The target is an ACT domain-containing protein from Nitrospirota, and the sequence used may be just one domain of it. Its site combines an exposed strand edge, a neighbouring helix and the hydrophobic surface between them, with charged residues around the rim.

Target sequence: MPTTQQLVINAESKPGALARVASVLGAAGVNIKAFSAPEVSGRGKLRLVVSDLEKAREALKAEKLRFREETVLVLSLENKPGALGLVAKHLKEARINVICGYCTPSREGRRAIVVLTVSNTPKALEVLRGESLDEF

Starting minibinder, 70 residues: SDLEFDEFKLNDDEGIVTLQIFNLTKKQSEEVAEEMKDWFGGELSKPLKVEEDKNGRLTVTYKIKLPDDN

All structures and binding effects here came from computational prediction, not from experiments.

The binder's first strand paired with the target's backbone at Val98 and Gly101, while the end of its first helix met the target's Gly82 to Gly85. Each candidate carried one mutation on the best design so far, called the parent.

The first candidate had Glu4→Tyr in the binder's N-terminal loop, where the glutamate lay against the target's Phe35. With this mutation, predicted affinity rose, and the candidate became the parent. The tyrosine rested on the target's Pro105 instead, and a salt bridge from binder Asp69 to target Lys92 disappeared. Aromatic rings stack well on proline, which may have helped.

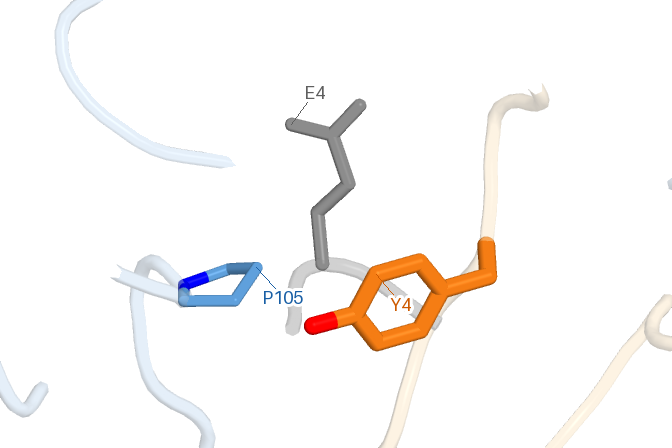
Glu4→Tyr near target Pro105, with the old binder laid onto the new pose, the old side chain gray, the new one orange and target residues blue. Here and below, any dashes link polar atoms that lie close in one sampled model; the description keeps to bonds found in a majority of the models.

Next came Asp12→Ala, in the loop after the first strand. The aspartate touched the target's Arg95 and Asn97, with a backbone hydrogen bond to the latter. Judged against the parent, the mutation improved modelled binding and was kept. Alanine retained the hydrogen bond and nestled against Lys92, Arg95 and Ile96, suggesting that a small side chain let the loop fit closely. Binder Pro67 gained a backbone hydrogen bond to target Lys92 and binder Phe5 reached Pro38, though Tyr4 left Pro105.

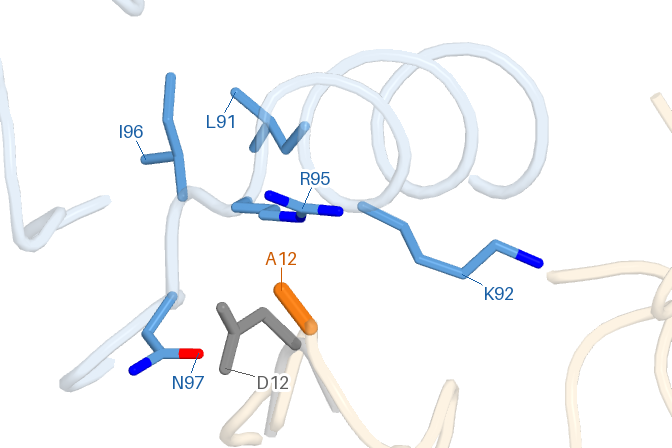
Asp12→Ala among target Leu91, Lys92, Arg95, Ile96 and Asn97.

Phe8→Leu changed a first-strand residue that contacted the target's Leu84, Val98, Gly101, Tyr102 and Leu116. It greatly weakened predicted binding. Leucine kept the backbone pairing with Gly101 but lost Tyr102 and Leu116, and the binder shifted on the target. Hydrophobicity alone was apparently insufficient without the ring's reach and flat face.

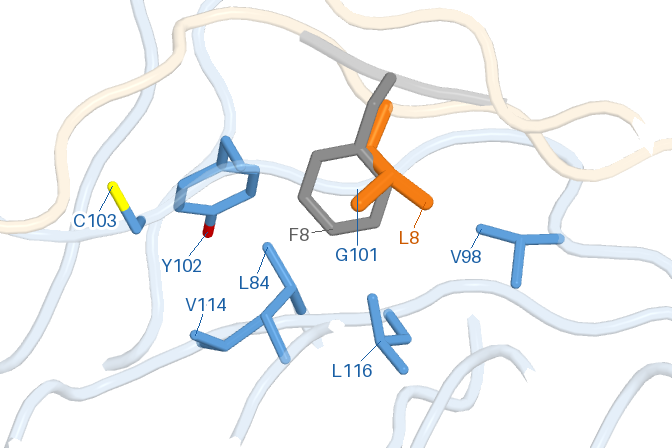
Phe8→Leu with target residues including Leu84, Val98, Tyr102 and Leu116.

Ala12→Leu returned to the loop position beside the target's Lys92, Arg95 and Ile96. With leucine there, computed affinity fell sharply. It kept those neighbours and added packing against Asn97, but binder Pro67 lost its hydrogen bond and binder Phe5 came away from target Ser36 and Pro38. The extra bulk probably disturbed the fit elsewhere.

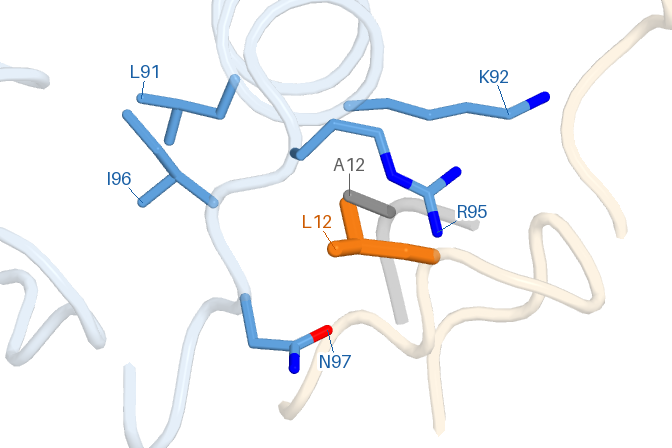
Ala12→Leu beside target Lys92, Arg95, Ile96 and Asn97.

At the end of the binder's first helix, Phe40→Val replaced a ring lying on the target's Leu84 and Ala88. Relative to the parent, predicted binding diminished. Valine only grazed Leu84 and Gly85, so it was likely too short to cover this nonpolar patch of the target helix.

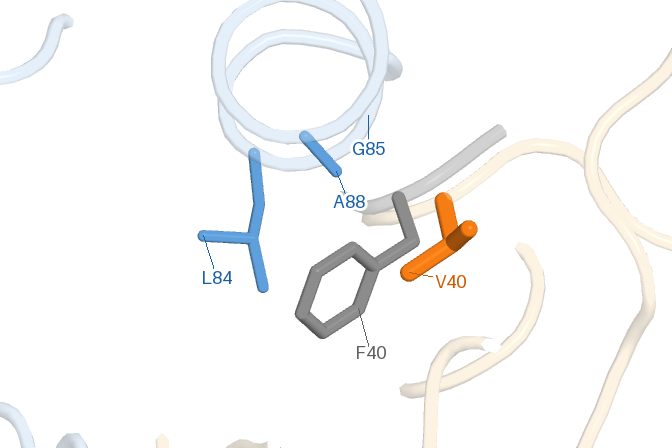
Phe40→Val facing target Leu84, Gly85 and Ala88.

Leu10→Phe altered a first-strand residue that touched the target's Ala88 and Val98 and paired with the Val98 backbone. The mutation weakened modelled binding substantially. Phenylalanine preserved all of that and also reached Leu91 and Lys92, but binder Phe5 moved from target Phe35, Ser36 and Ala37 over to Leu84 and Cys103. A larger ring wedged against the helix may have cost more along the strand than it gained locally.

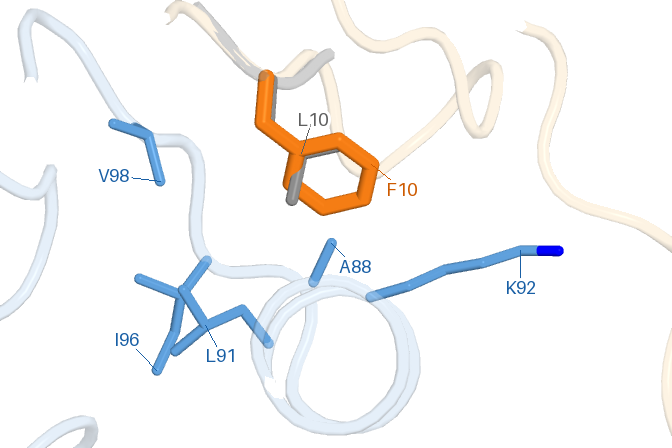
Leu10→Phe with target Ala88, Leu91, Lys92, Ile96 and Val98.

One position earlier, Lys9→Phe replaced a lysine that merely brushed the target's Val98 and Ile99. Expected affinity stayed about where it was, so the parent was retained. The ring did settle on Ile99 and Cys100, but packing on this side of the strand seemed to be worth little.

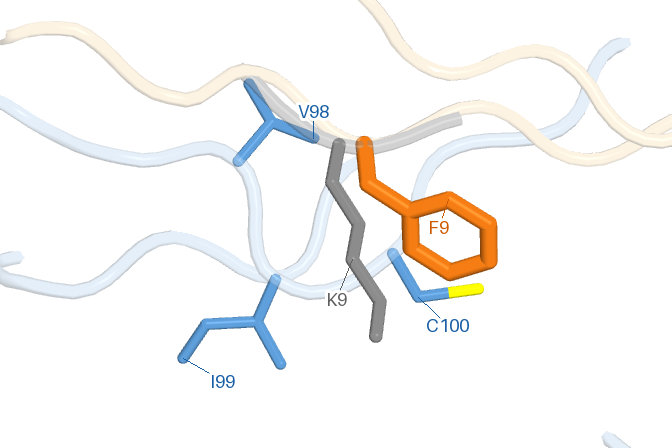
Lys9→Phe alongside target Val98, Ile99 and Cys100.

Trp39→His was a mutation in the first helix. The tryptophan lay against the target's Leu84, Cys103, Ala112 and Val114 and hydrogen-bonded to the Lys80 backbone, while its own backbone bonded to that of Gly82 through Gly85. Against the parent, predicted binding was much poorer. Only the backbone bond to Gly85 survived. Presumably the large indole both filled the hydrophobic recess and held the binder's helix in place for hydrogen bonding, which the smaller, more polar histidine could not manage.

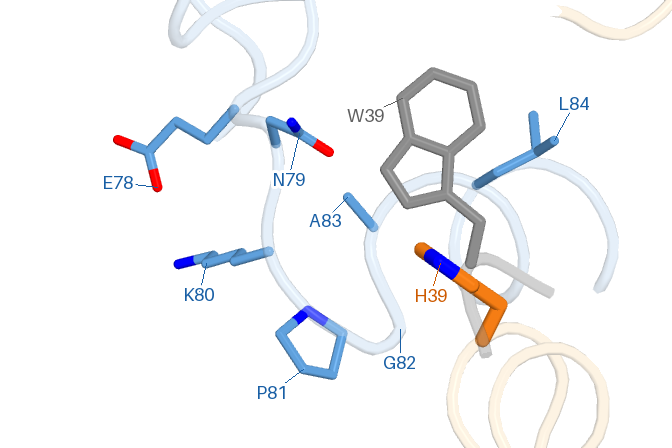
Trp39→His next to the target segment from Glu78 to Leu84.

Phe8→His put a different ring at the strand position surrounded by the target's Leu84, Val98, Tyr102 and Leu116. It severely weakened computed binding. The binder could not be placed reliably, so no new contacts could be assigned. One plausible cause was the cost of burying polar ring nitrogens among hydrophobic side chains.

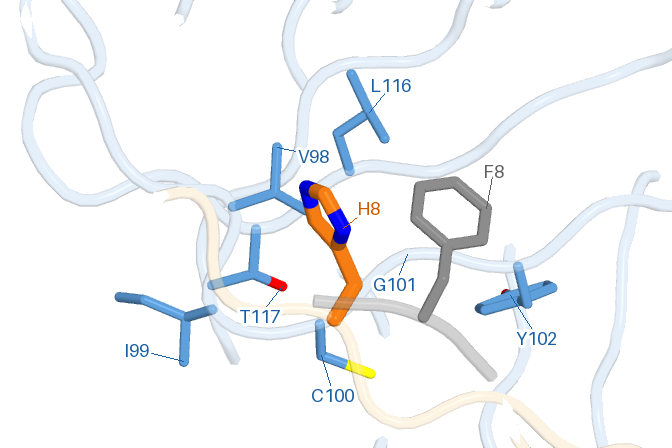
Phe8→His, with the variant laid onto the parent's pose, near target Val98, Gly101, Tyr102 and Leu116.

Asn70→Tyr changed the binder's C-terminal residue, which touched the target's Glu93. With tyrosine, predicted affinity dropped steeply. The new side chain lay on Lys89 instead, and binder Phe5 lost target Pro38. These modest changes did not explain so large a drop.

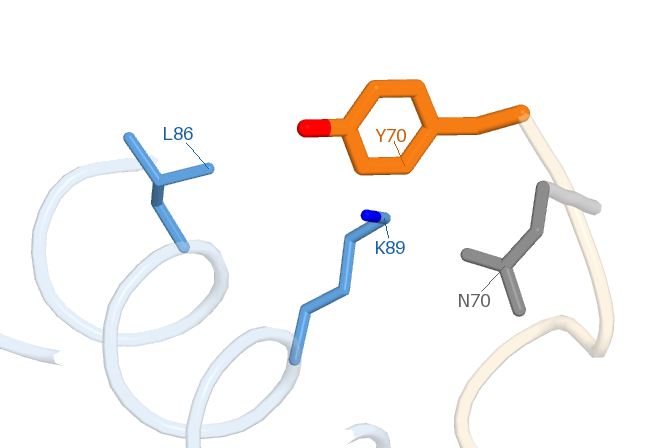
Asn70→Tyr near target Leu86 and Lys89, with the old binder laid onto the new pose.

In the same tail, Pro67→Lys replaced the residue whose backbone hydrogen-bonded to the target's Lys92. Compared with the parent, the candidate was predicted to bind less well. The bond vanished, leaving only a glancing contact. Proline's rigidity may have kept the backbone oriented, and a positive charge near Lys92 may also have been unwelcome.

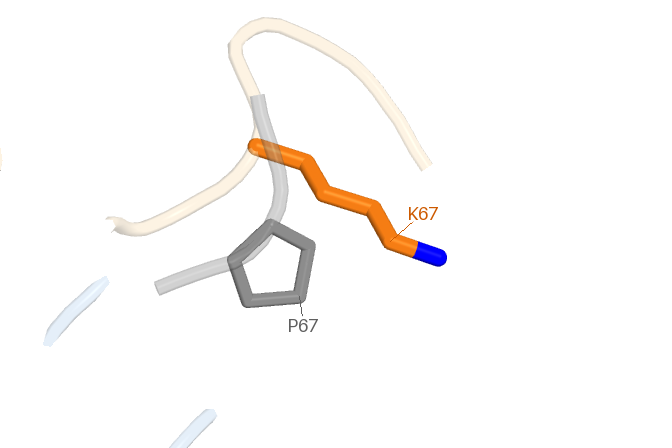
Pro67→Lys, with no target residue close enough to be drawn.

Met36→Asn swapped a first-helix side chain resting on the target's Cys103. It weakened modelled binding markedly. Asparagine found no stable contact with the target, and binder Phe5 again drifted toward Leu84 and Cys103. A short polar amide was probably a poor substitute for methionine's long, nonpolar chain.

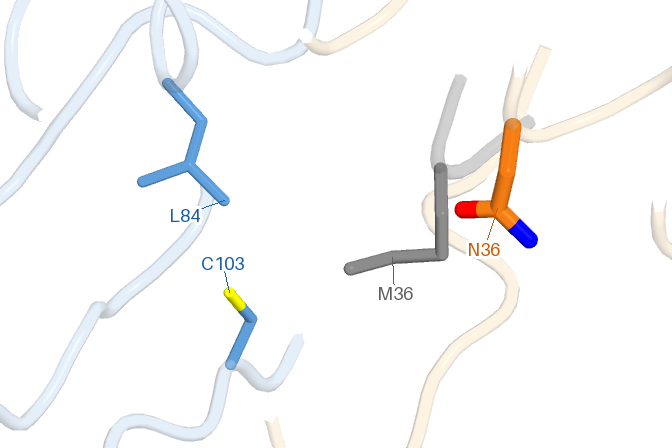
Met36→Asn with target Leu84 and Cys103.

Asp6→Val altered the first strand where the aspartate hydrogen-bonded to the backbone of target Cys103. With valine, predicted affinity increased, and this candidate became the parent, carrying Tyr4 and Ala12 along. Valine packed against Cys103 in place of the hydrogen bond, and binder Tyr4 regained target Pro105. Valine's preference for strands and the removal of a charge beside nonpolar surface could both have contributed.

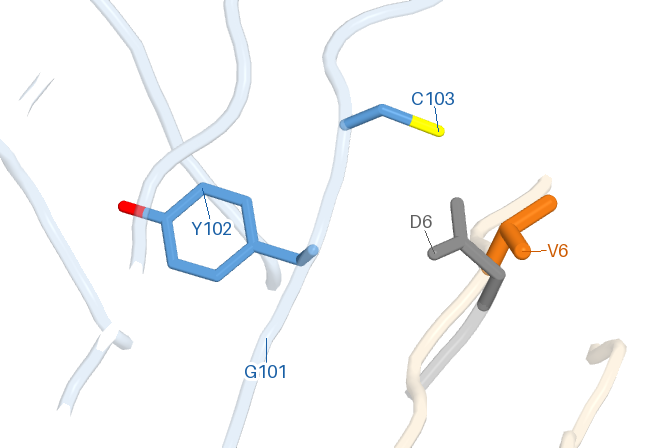
Asp6→Val beside target Gly101, Tyr102 and Cys103.

On this parent, Met36→Ile again replaced the helix methionine touching the target's Cys103. Computed binding was greatly diminished by comparison. Isoleucine made no lasting target contact either, and binder Tyr4 and Phe40 lost target Pro105 and Ala88, respectively, despite new packing by binder Leu10 and Leu66. Together with the asparagine result, this suggested that the position needed methionine's length and flexibility.

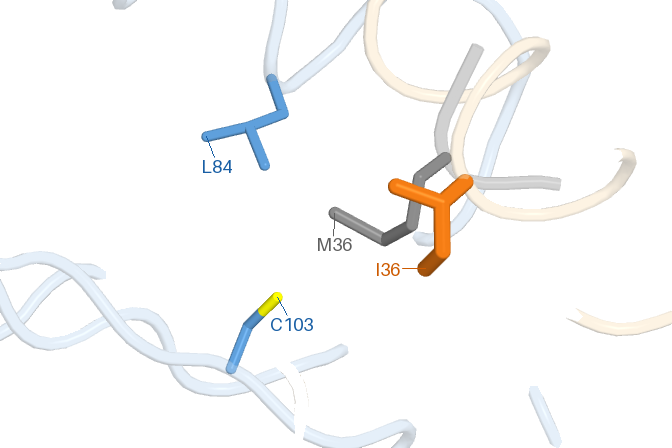
Met36→Ile with target Leu84 and Cys103.

Phe8→Asp introduced a charge where the strand's ring met the target's Leu84, Val98, Gly101, Tyr102, Leu116 and now Val114. It weakened predicted binding. Aspartate held on only to Gly101, through packing and the backbone bond, presumably leaving the hydrophobic pocket unfilled. The contacts did not explain why the penalty was milder than for leucine or histidine, though the parent differed.

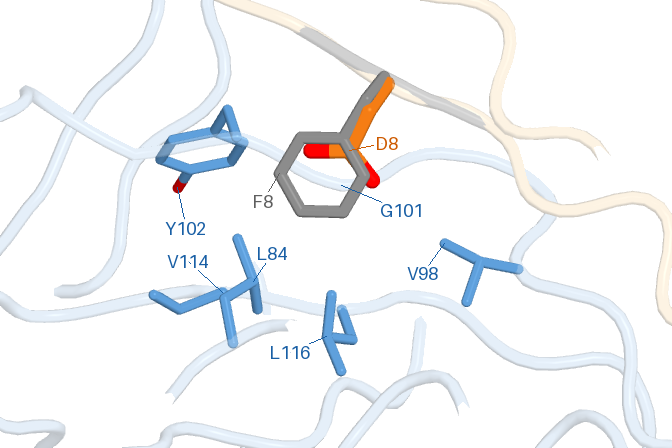
Phe8→Asp amid target Leu84, Val98, Gly101, Tyr102, Val114 and Leu116.

Asp38→Thr changed a helix residue that bonded backbone to backbone with the target's Gly82. With threonine, modelled affinity was essentially unmoved, and the mutation was not kept. The bond persisted and a contact with Pro81 appeared. An interaction made through the main chain probably depended little on the side chain.

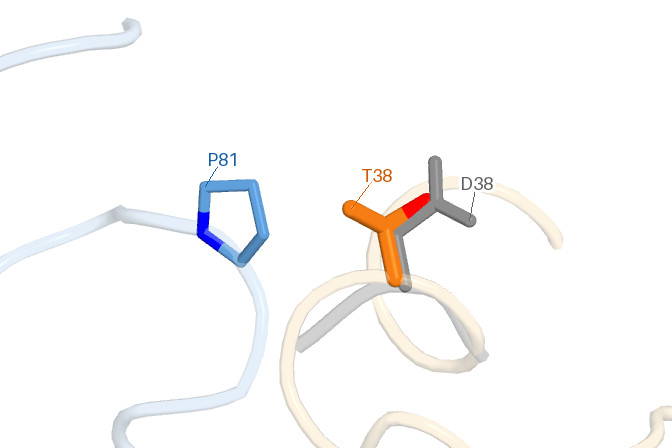
Asp38→Thr next to target Pro81.

Phe40→Tyr added a hydroxyl to the helix ring covering the target's Leu84 and Ala88. Judged against the parent, it made no real difference to predicted binding, and phenylalanine stayed. Tyrosine covered the same residues, so the hydroxyl appeared to be tolerated without adding anything.

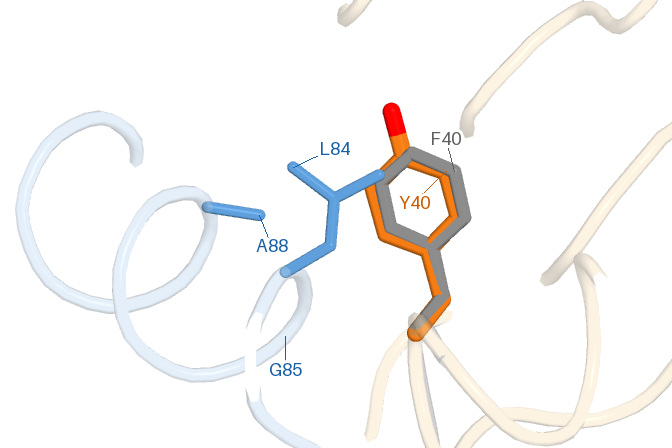
Phe40→Tyr facing target Leu84, Gly85 and Ala88.

In the binder's third strand, Glu51→Arg reversed the charge of a residue just within reach of the target's Val40. It left expected binding about unchanged and was not carried forward. Arginine lay more fully against Val40, but this contact was likely too peripheral to matter.

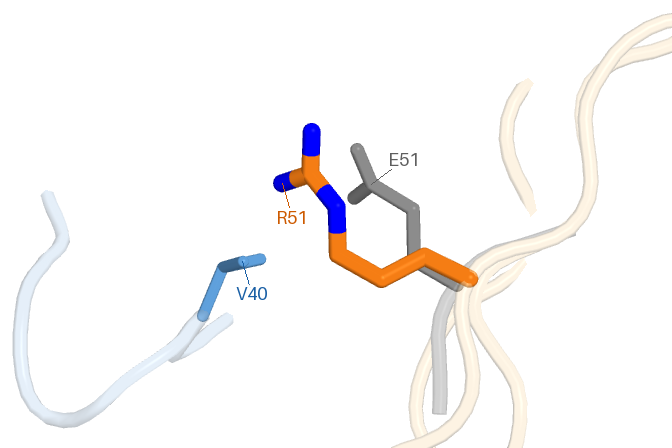
Glu51→Arg near target Val40.

Phe40→Ile put a branched aliphatic side chain in place of the helix ring on the target's Leu84 and Ala88. With it, predicted affinity held roughly level, and the parent remained. Isoleucine kept Leu84, although both it and binder Leu10 lost Ala88. Since valine had scarcely reached Leu84 and fared worse, solid contact there seemed to matter more than aromaticity.

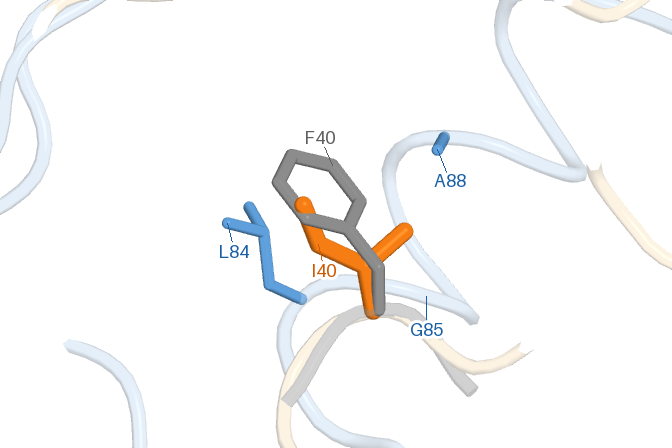
Phe40→Ile facing target Leu84, Gly85 and Ala88.

The best design overall was Glu4→Tyr/Asp6→Val/Asp12→Ala. It was predicted to bind far better than the start, and its interface was modelled with confidence.

Final sequence: SDLYFVEFKLNADEGIVTLQIFNLTKKQSEEVAEEMKDWFGGELSKPLKVEEDKNGRLTVTYKIKLPDDN

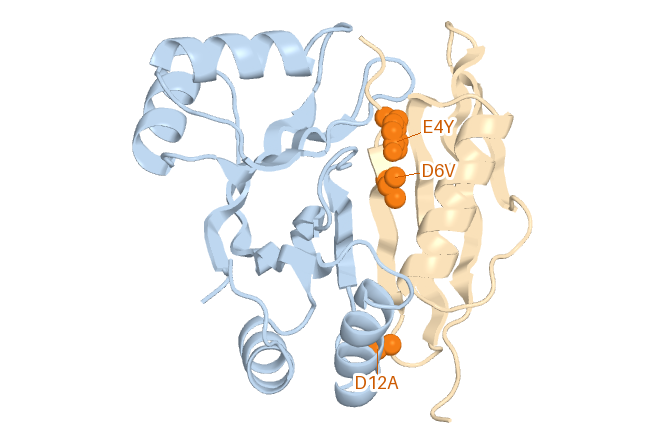
The whole final complex, with the target pale blue, the binder pale orange and the side chains of Glu4→Tyr/Asp6→Val/Asp12→Ala as orange spheres.

The predictions favored a binder that paired a strand with the target's Val98 and Gly101 and filled the adjacent hydrophobic surface with closely fitted side chains. On the binder, that meant a nonpolar ring at Phe8, a large indole at Trp39, a long flexible chain at Met36 and moderate bulk at Leu10. Position 40 needed enough reach to cover target Leu84, which phenylalanine, tyrosine and isoleucine all provided. Around that core, the predictions preferred tyrosine at 4, valine at 6, a small alanine at 12 and the existing Pro67 and Asn70. Salt bridges from binder Glu7 and Asp13 to target Arg47 and Arg95 were present in both the starting and final designs, but were never tested.

The changes to avoid, by these predictions, were shorter or more polar side chains at binder positions 8, 36 and 39, one as small as valine at 40, and added bulk at 10 or 12. Extra contacts at 9, 38 and 51 brought no predicted benefit.